Designing a minibinder against a bacterial SRPBCC domain protein

The binder covers a largely nonpolar patch of the target, a bacterial ligand-binding SRPBCC domain-containing protein. The patch spans strands, neighbouring loops and the edge of a helix, with arginines among its aromatic and aliphatic side chains.

Target sequence: MSPLRFESRLTAAAPTVWAEVSTMGGVNAELLPLMRMTHPAHAHRLESADAKPGAVLFRSWLLAFGVLPIDRHALSLERLYPGEGFDERSSSWMQRVWIHRRRITALDGSTCLVTDEVAFEPRVPLAAALLRRIVGGLFHHRHRRLRRRFGEVMS

Starting binder, 69 residues: MAETEEERDERYGERYVELLERVAAAGFLDDDALDDFFEFGKEVFKDDPEMLRKFRAKYRRYLRLRAAR

This is the structural model for those sequences.
């Protein structure tokens, strides 16, 4: 499948945005109310995880509307760029492979660009079109939450 | 237990995919599939009494609706 791409220009400095979105609290602030990811207490912050490429950092329940388990996500990073982003390559009950690359790029001292690239291969091929719509809607929602939280740069 | 967490997760994932493939092929979630999802949930959450209670409550509601058809 071709990758999905999303971007937002935020009226917040890149380090400010990174400090939030590099935590599971920040990730869930983007996902709620549509979704919530569970995590163990020790994995609250991505930078505190001792990531080895290909190693599962933790397993997460994906909870639709915060309550209904719909997937079991085995989170793994190919690379972490502290302050700048990450390259995720994970698997789950639903996804044979899940690729998510996020970058936070300073535009100036008080604004940044957040980009997301997402690609995946479902384990249920008949669900591919539906999952693409769901994932697309979810990342649209995540970017709406980011813009509401940090402000949107208007040109 | 001899089964690792990774092995158990993969086994559960394979079962979950099998159930979803049946629903996708059928085009709707029939009674047999709902029964099988409930049995699967009981196994997955066997050590989580709160989740099991919620699953049982939802299944009882479903059974009442099914009986009313």
């Amino acid at each position: 499948m071709s990758p999905l791409r999303f971007e937002s220009r935020l009226t917040a400095a890149a380090p400010t945005v990174w400090a939030e979105v590099s935590t599971m609290g920040g990730v869930n602030a983007e996902l709620l109310p549509l979704m919530r990811m569970t995590h163990p207490a020790h994995a609250h912050r991505l930078e505190s995880a001792d990531a080895k490429p290909g190693a599962v950092l933790f397993r997460s329940w994906l909870l639709a509307f915060g309550v209904l388990p719909i997937d079991r996500h085995a989170l793994s990073l190919e690379r972490l760029y502290p302050g700048e982003g990450f390259d995720e390559r994970s698997s789950s009950w639903m996804q044979r492979v899940w690729i998510h690359r996020r970058r936070i790029t300073a535009l100036d001292g008080s604004t940044c660009l957040v980009t997301d690239e997402v690609a995946f291969e479902p384990r249920v091929p008949l669900a591919a079109a539906l999952l693409r719509r769901i994932v697309g809607g979810l990342f649209h929602h995540r970017h709406r939450r980011l813009r509401r939280r940090f402000g949107e740069v208007m040109s | 237990m001899a089964e690792t967490e990774e092995e158990r997760d993969e086994r559960y994932g394979e079962r979950y995919v099998e159930l979803l493939e049946r629903v996708a092929a059928a085009g709707f979630l029939d009674d047999d599939a709902l029964d099988d999802f409930f049995e699967f949930g009981k196994e997955v959450f066997k050590d989580d009494p709160e989740m099991l209670r919620k699953f049982r409550a939802k299944y009882r509601r479903y059974l009442r609706l099914r009986a009313a058809r």

All structures and outcomes here come from computer prediction, and none is measured. Each candidate is compared with the baseline, the best design so far. Substitutions are always in the binder. Residues named with numbers up to 58 are the binder's, and those from 59 upward are the target's.

1. In helix 1, Y16 hydrogen-bonds to the target's I70 backbone and rests on I70, W93 and M94, while E21 meets V124. In helix 2, F40 touches W93. Do Y to V at position 16, E to M at position 21 and F to M at position 40 make a weaker or stronger predicted partner? Result: Much weaker, it appears. No reliable bound arrangement emerges. Removing two rings around W93 may be responsible, but the substitutions cannot be separated.

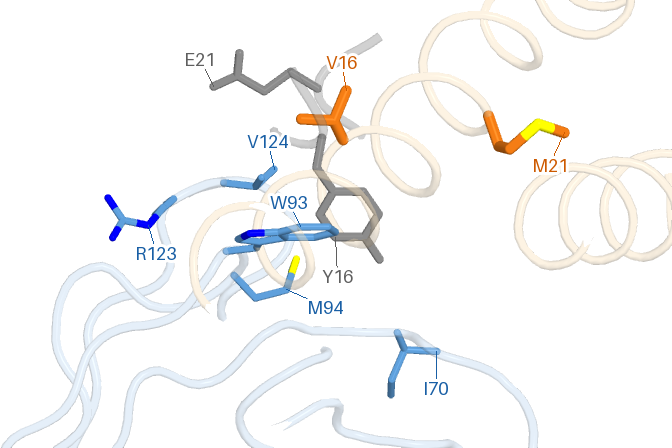
Substitutions at 16 and 21, overlaid on the earlier pose near I70, W93, M94 and V124, with old side chains gray, new ones orange and target residues blue. Only one of the repeated predictions is pictured each time, with dashes for its possible hydrogen bonds; some don't hold up in repeat predictions, and the text doesn't count them.

2. V44, in helix 2, lies against the target's W61 and W93. In what direction, if any, does V to A at position 44 move predicted binding? Result: Downward. Alanine keeps W93 but loses W61, and D9 loses its hydrogen bonds to W93. Despite new contacts elsewhere, this baseline probably needs valine's bulk beside the tryptophans.

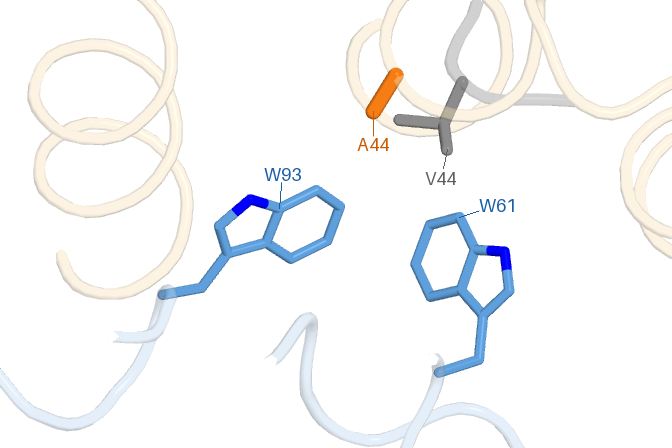
V to A at position 44, with target W61 and W93.

3. Along helix 1, E5 grazes the target's R59 and R72, D9 forms a salt bridge with R59 and hydrogen-bonds to W93, and V17 touches R123. How do E to Q at position 5, D to Y at position 9 and V to D at position 17 affect predicted binding strength? Result: It decreases sharply. The binder has no dependable placement. Removing acids that face arginines is a plausible cause, as is putting charge into a packing position.

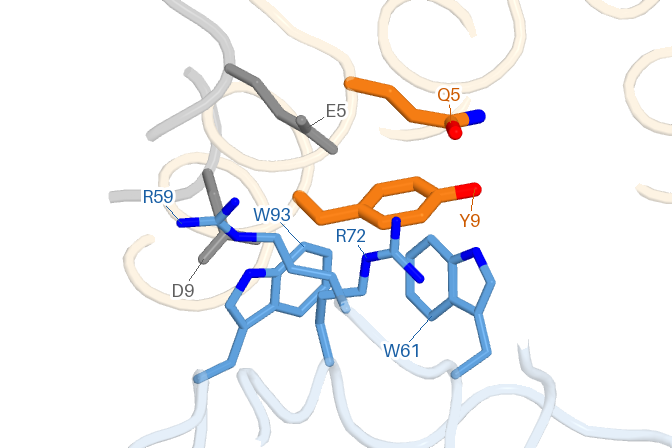
Substitutions at 5 and 9, overlaid on the earlier pose beside target R59, W61, R72 and W93.

4. F45, in helix 2, contacts the target's W61 and P69. Is the variant with F to L at position 45 a weaker or stronger predicted partner? Result: Far weaker, it appears. Leucine retains W61 but misses P69. Aromatic rings pack well against proline, and this baseline seems to have too little nearby to make up the loss.

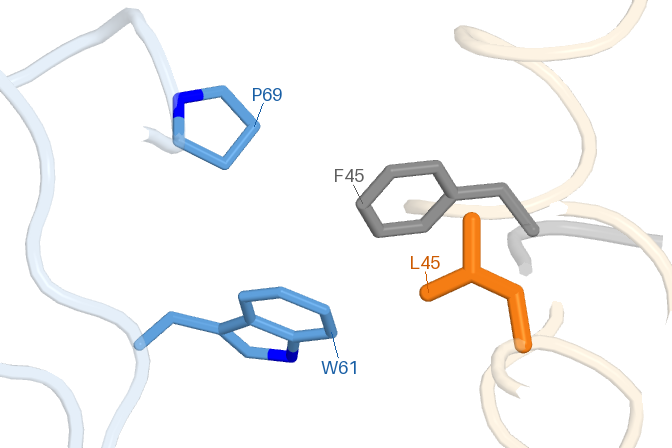
F to L at position 45, with target W61 and P69.

5. G13, in helix 1, only brushes the target's W93. Which way, if at all, does G to R at position 13 shift predicted binding? Result: Upward, and this becomes the baseline. Arginine lies against W93 and R123. Its long side chain probably fills empty space, outweighing repulsion from R123, and replacing glycine may also steady the helix.

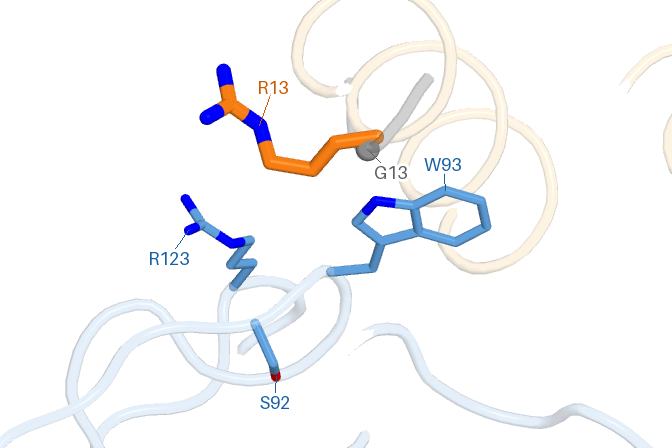
G to R at position 13, with target S92, W93 and R123.

6. Y16 bonds to the target's I70 backbone and touches W93, F45 contacts W61 and P69, and M51 in helix 3 meets P69. What is the predicted impact of Y to F at position 16, F to L at position 45 and M to F at position 51? Result: Binding strength is essentially unaffected, so the baseline stays. The binder shifts: F16 covers I70, W93 and M94, L45 meets W61 and L63, and F51 reaches V67. Fresh packing on L68 may help offset D9's lost salt bridge.

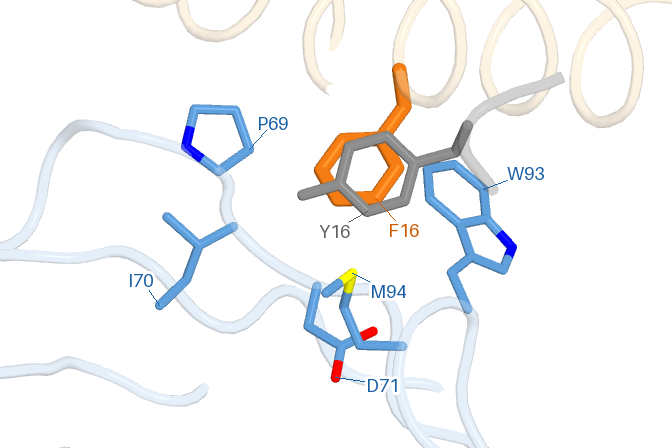
Y to F at position 16, with target P69, I70, D71, W93 and M94.

7. A33, F37 and G41, in helix 2, make no lasting target contact. Do A to V at position 33, F to Y at position 37 and G to F at position 41 give a weaker or stronger predicted partner? Result: Stronger, it appears, and all three enter the baseline. F41 nestles against the target's W61, P69 and W93, Y37 hydrogen-bonds to the P69 backbone, and V33 makes no steady contact. Filling a nonpolar gap and adding a bond could both contribute.

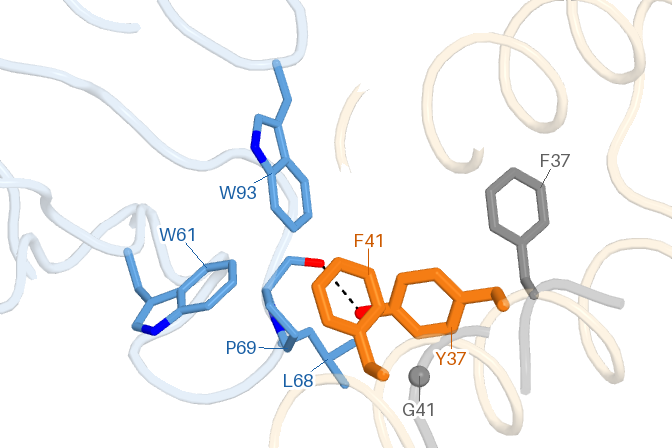
Substitutions at 37 and 41, with target W61, L68, P69 and W93.

8. V44 touches the target's W61 and W93, F45 contacts W61 and P69, and M51 now skims W61 and L63. Where do V to A at position 44, F to L at position 45 and M to L at position 51 take predicted binding? Result: Upward, and all three are carried forward. A44 makes little contact, L45 keeps W61, L51 settles on W61 and L63, and D48 hydrogen-bonds to W61. Two of these substitutions hurt individually earlier. With F41 now covering both tryptophans and P69, smaller neighbours may fit better, though L51 could also contribute.

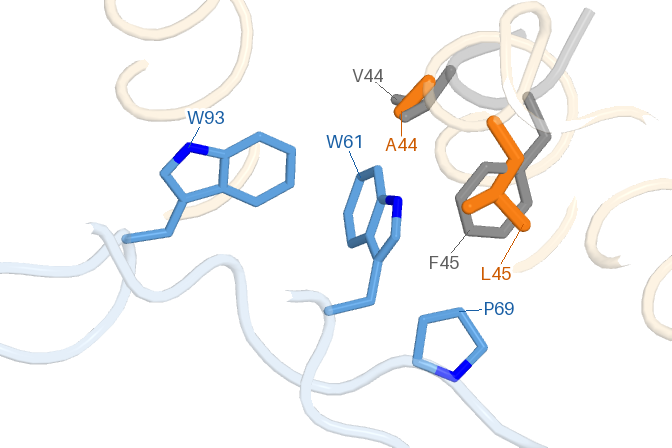
Substitutions at 44 and 45, with target W61, P69 and W93.

9. Y12 in helix 1 rests on the target's W93, R13 touches W93 and R123, and A44 grazes both tryptophans. How does predicted binding strength respond to Y to L at position 12, R to Y at position 13 and A to M at position 44? Result: It decreases greatly. No trustworthy complex is modelled. All three border W93, so a lost ring or new crowding could spoil the fit.

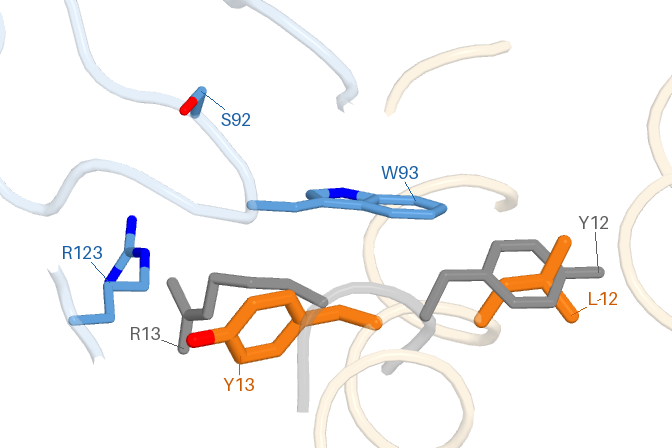
Substitutions at 12 and 13, with target S92, W93 and R123.

10. F41 contacts the target's W61, P69 and W93, L45 touches W61, and K58 in helix 3 lies on V67 and L68. Is the predicted partner weaker or stronger after F to G at position 41, L to F at position 45 and K to E at position 58? Result: Weaker, it appears. G41 makes no steady contact, F45 regains P69, and E58 keeps only L68. A ring at 45 seemingly cannot replace one at 41, although the charge reversal clouds that comparison.

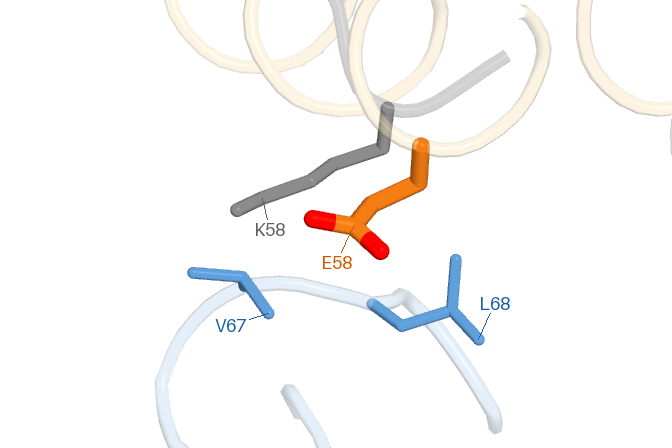
K to E at position 58, with target V67 and L68.

11. D9 pairs with the target's R59 and bonds to W93, R13 touches W93 and R123, and Y37 bonds to the P69 backbone. In what direction, if any, do D to R at position 9, R to D at position 13 and Y to W at position 37 move predicted binding? Result: Steeply downward. R9 keeps only a backbone hydrogen bond with W93, D13 touches W93 alone, and W37 trades its bond for packing on I70. The salt bridges from positions 5 and 9 to R59 vanish, suggesting that this arginine needs acidic partners.

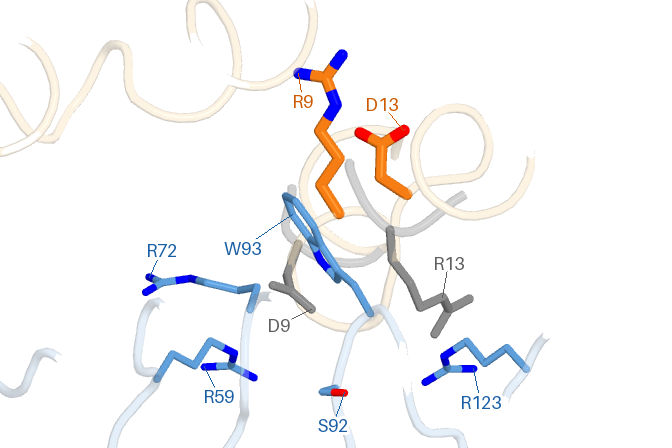
Substitutions at 9 and 13, with target R59, R72, S92, W93 and R123.

12. Y16 bonds to the target's I70 backbone and lies against I70 and W93. What does Y to L at position 16 do to predicted binding strength? Result: It is about the same, and the baseline stands. Leucine contacts W93 and M94, while the binder's L20 gains M94, V124 and A127. This nonpolar packing probably compensates for the lost hydrogen bond.

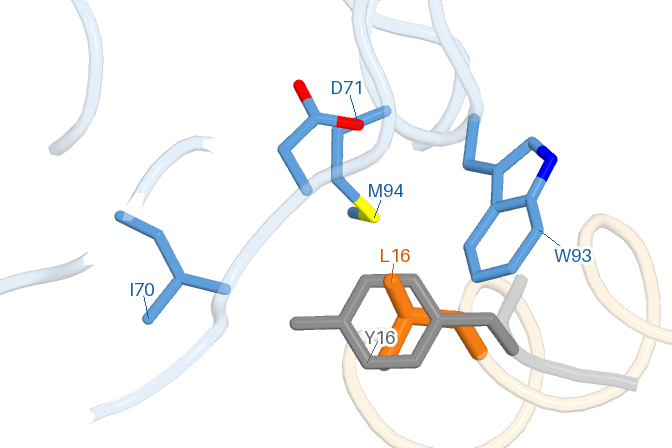
Y to L at position 16, with target I70, D71, W93 and M94.

13. Y37 bonds to the target's P69 backbone, F40 touches W93, and the loop residue D48 bonds to W61. Do Y to E at position 37, F to L at position 40 and D to V at position 48 make a weaker or stronger predicted partner? Result: Much weaker, it appears. The binder's placement becomes uncertain. Hydrogen-bonding groups and aromatic surface are lost together, and either might explain the drop.

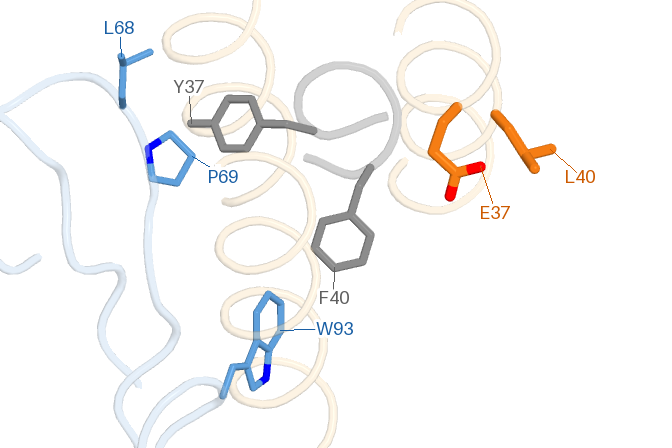
Substitutions at 37 and 40, overlaid on the earlier pose beside target L68, P69 and W93.

14. R13 meets the target's W93 and R123, Y37 bonds to P69, and F40 rests on W93. Which way, if any, do R to A at position 13, Y to F at position 37 and F to E at position 40 push predicted binding? Result: Far downward. A13 retains both neighbours, but F37 and E40 make no lasting contact, and D9 lets go of W93. The helix 2 changes look the likelier cause, since they remove a hydrogen bond and replace a packed ring with a charge.

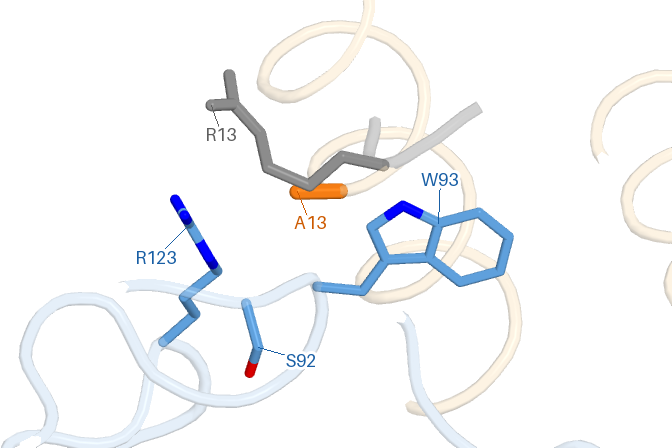
R to A at position 13, with target S92, W93 and R123.

15. Y16 packs against the target's I70 and W93, with its hydroxyl bonded to the I70 backbone. What is the predicted impact of Y to F at position 16 alone? Result: Binding strength is practically unaffected, and tyrosine stays. Phenylalanine keeps both packing partners and adds M94, while L20 gains M94 and V124. The hydroxyl seems dispensable when packing replaces it.

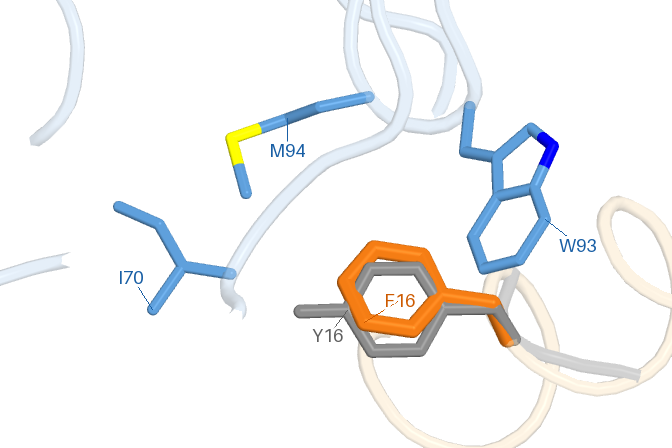
Y to F at position 16, with target I70, W93 and M94.

16. Y16 contacts the target's I70 and W93, F41 sits among W61, P69 and W93, and A44 skims the tryptophans. Is the predicted partner weaker or stronger with Y to L at position 16, F to Y at position 41 and A to P at position 44? Result: Far weaker, it appears. No convincing bound structure emerges. L16 is tolerated alone, so suspicion falls on proline disrupting helix 2 or a hydroxyl crowding the nonpolar site at 41.

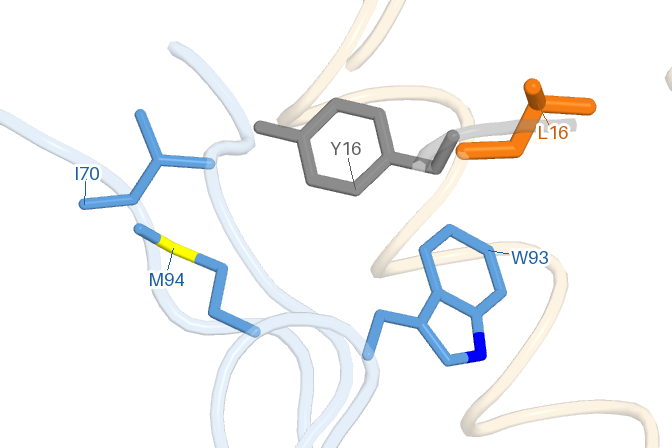
Y to L at position 16, overlaid on the earlier pose beside target I70, W93 and M94.

17. Along helix 1, Y16 contacts the target's I70 and W93, E21 meets V124, and A24 touches L126. In what direction, if any, do Y to N at position 16, E to Q at position 21 and A to F at position 24 move predicted binding? Result: Downward, so the baseline is kept. N16 touches only W93, Q21 retains V124, F24 reaches A127 and L130 instead, and E5 loses its salt bridge with R59. Asparagine may be too small and polar here, or F24 may displace the helix.

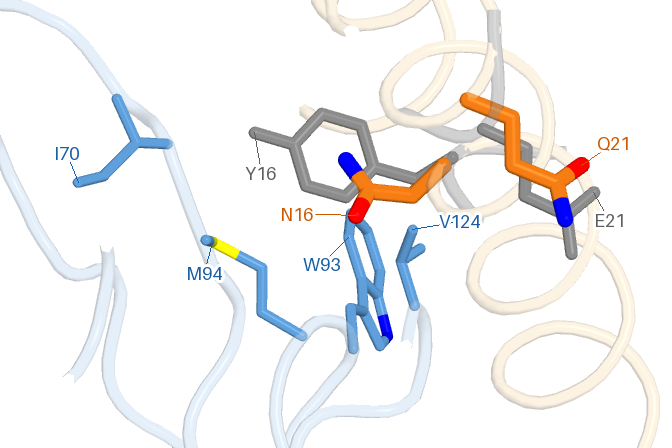
Substitutions at 16 and 21, with target I70, W93, M94 and V124.

The best design overall is candidate 8, which also carries the substitutions of candidates 5 and 7. It is predicted to bind far better than the starting binder, with a confidently modelled interface.

Final binder: MAETEEERDERYRERYVELLERVAAAGFLDDDVLDDYFEFFKEALKDDPELLRKFRAKYRRYLRLRAAR

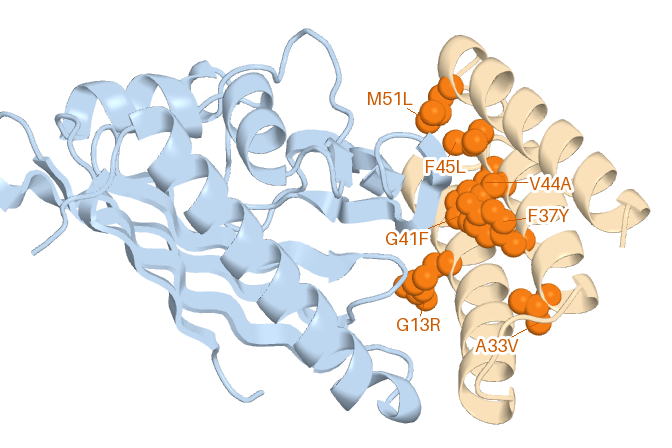
The final complex, with the target pale blue, the binder pale orange and side chains that differ from the start as orange spheres.

The predictions favor a binder that surrounds the target's W93, W61 and P69. Around W93 they favor rings at positions 12 and 40, arginine over glycine at 13, and a sizeable hydrophobic residue at 16, where tyrosine, phenylalanine and leucine perform alike. Phenylalanine at 41 reaches all three target residues. With it present, alanine at 44 and leucines at 45 and 51 work well together; without it, shrinking 44 or 45 alone weakens predicted binding.

Around that core, the predictions favor acids at 5 and 9 facing the target's R59, tyrosine at 37 for the P69 backbone, and aspartate at 48 for W61, though these preferences come from combined substitutions. With the same caution, they argue against positive charge at 9, acids at 37 or 40, small polar residues at 16 and proline within helix 2.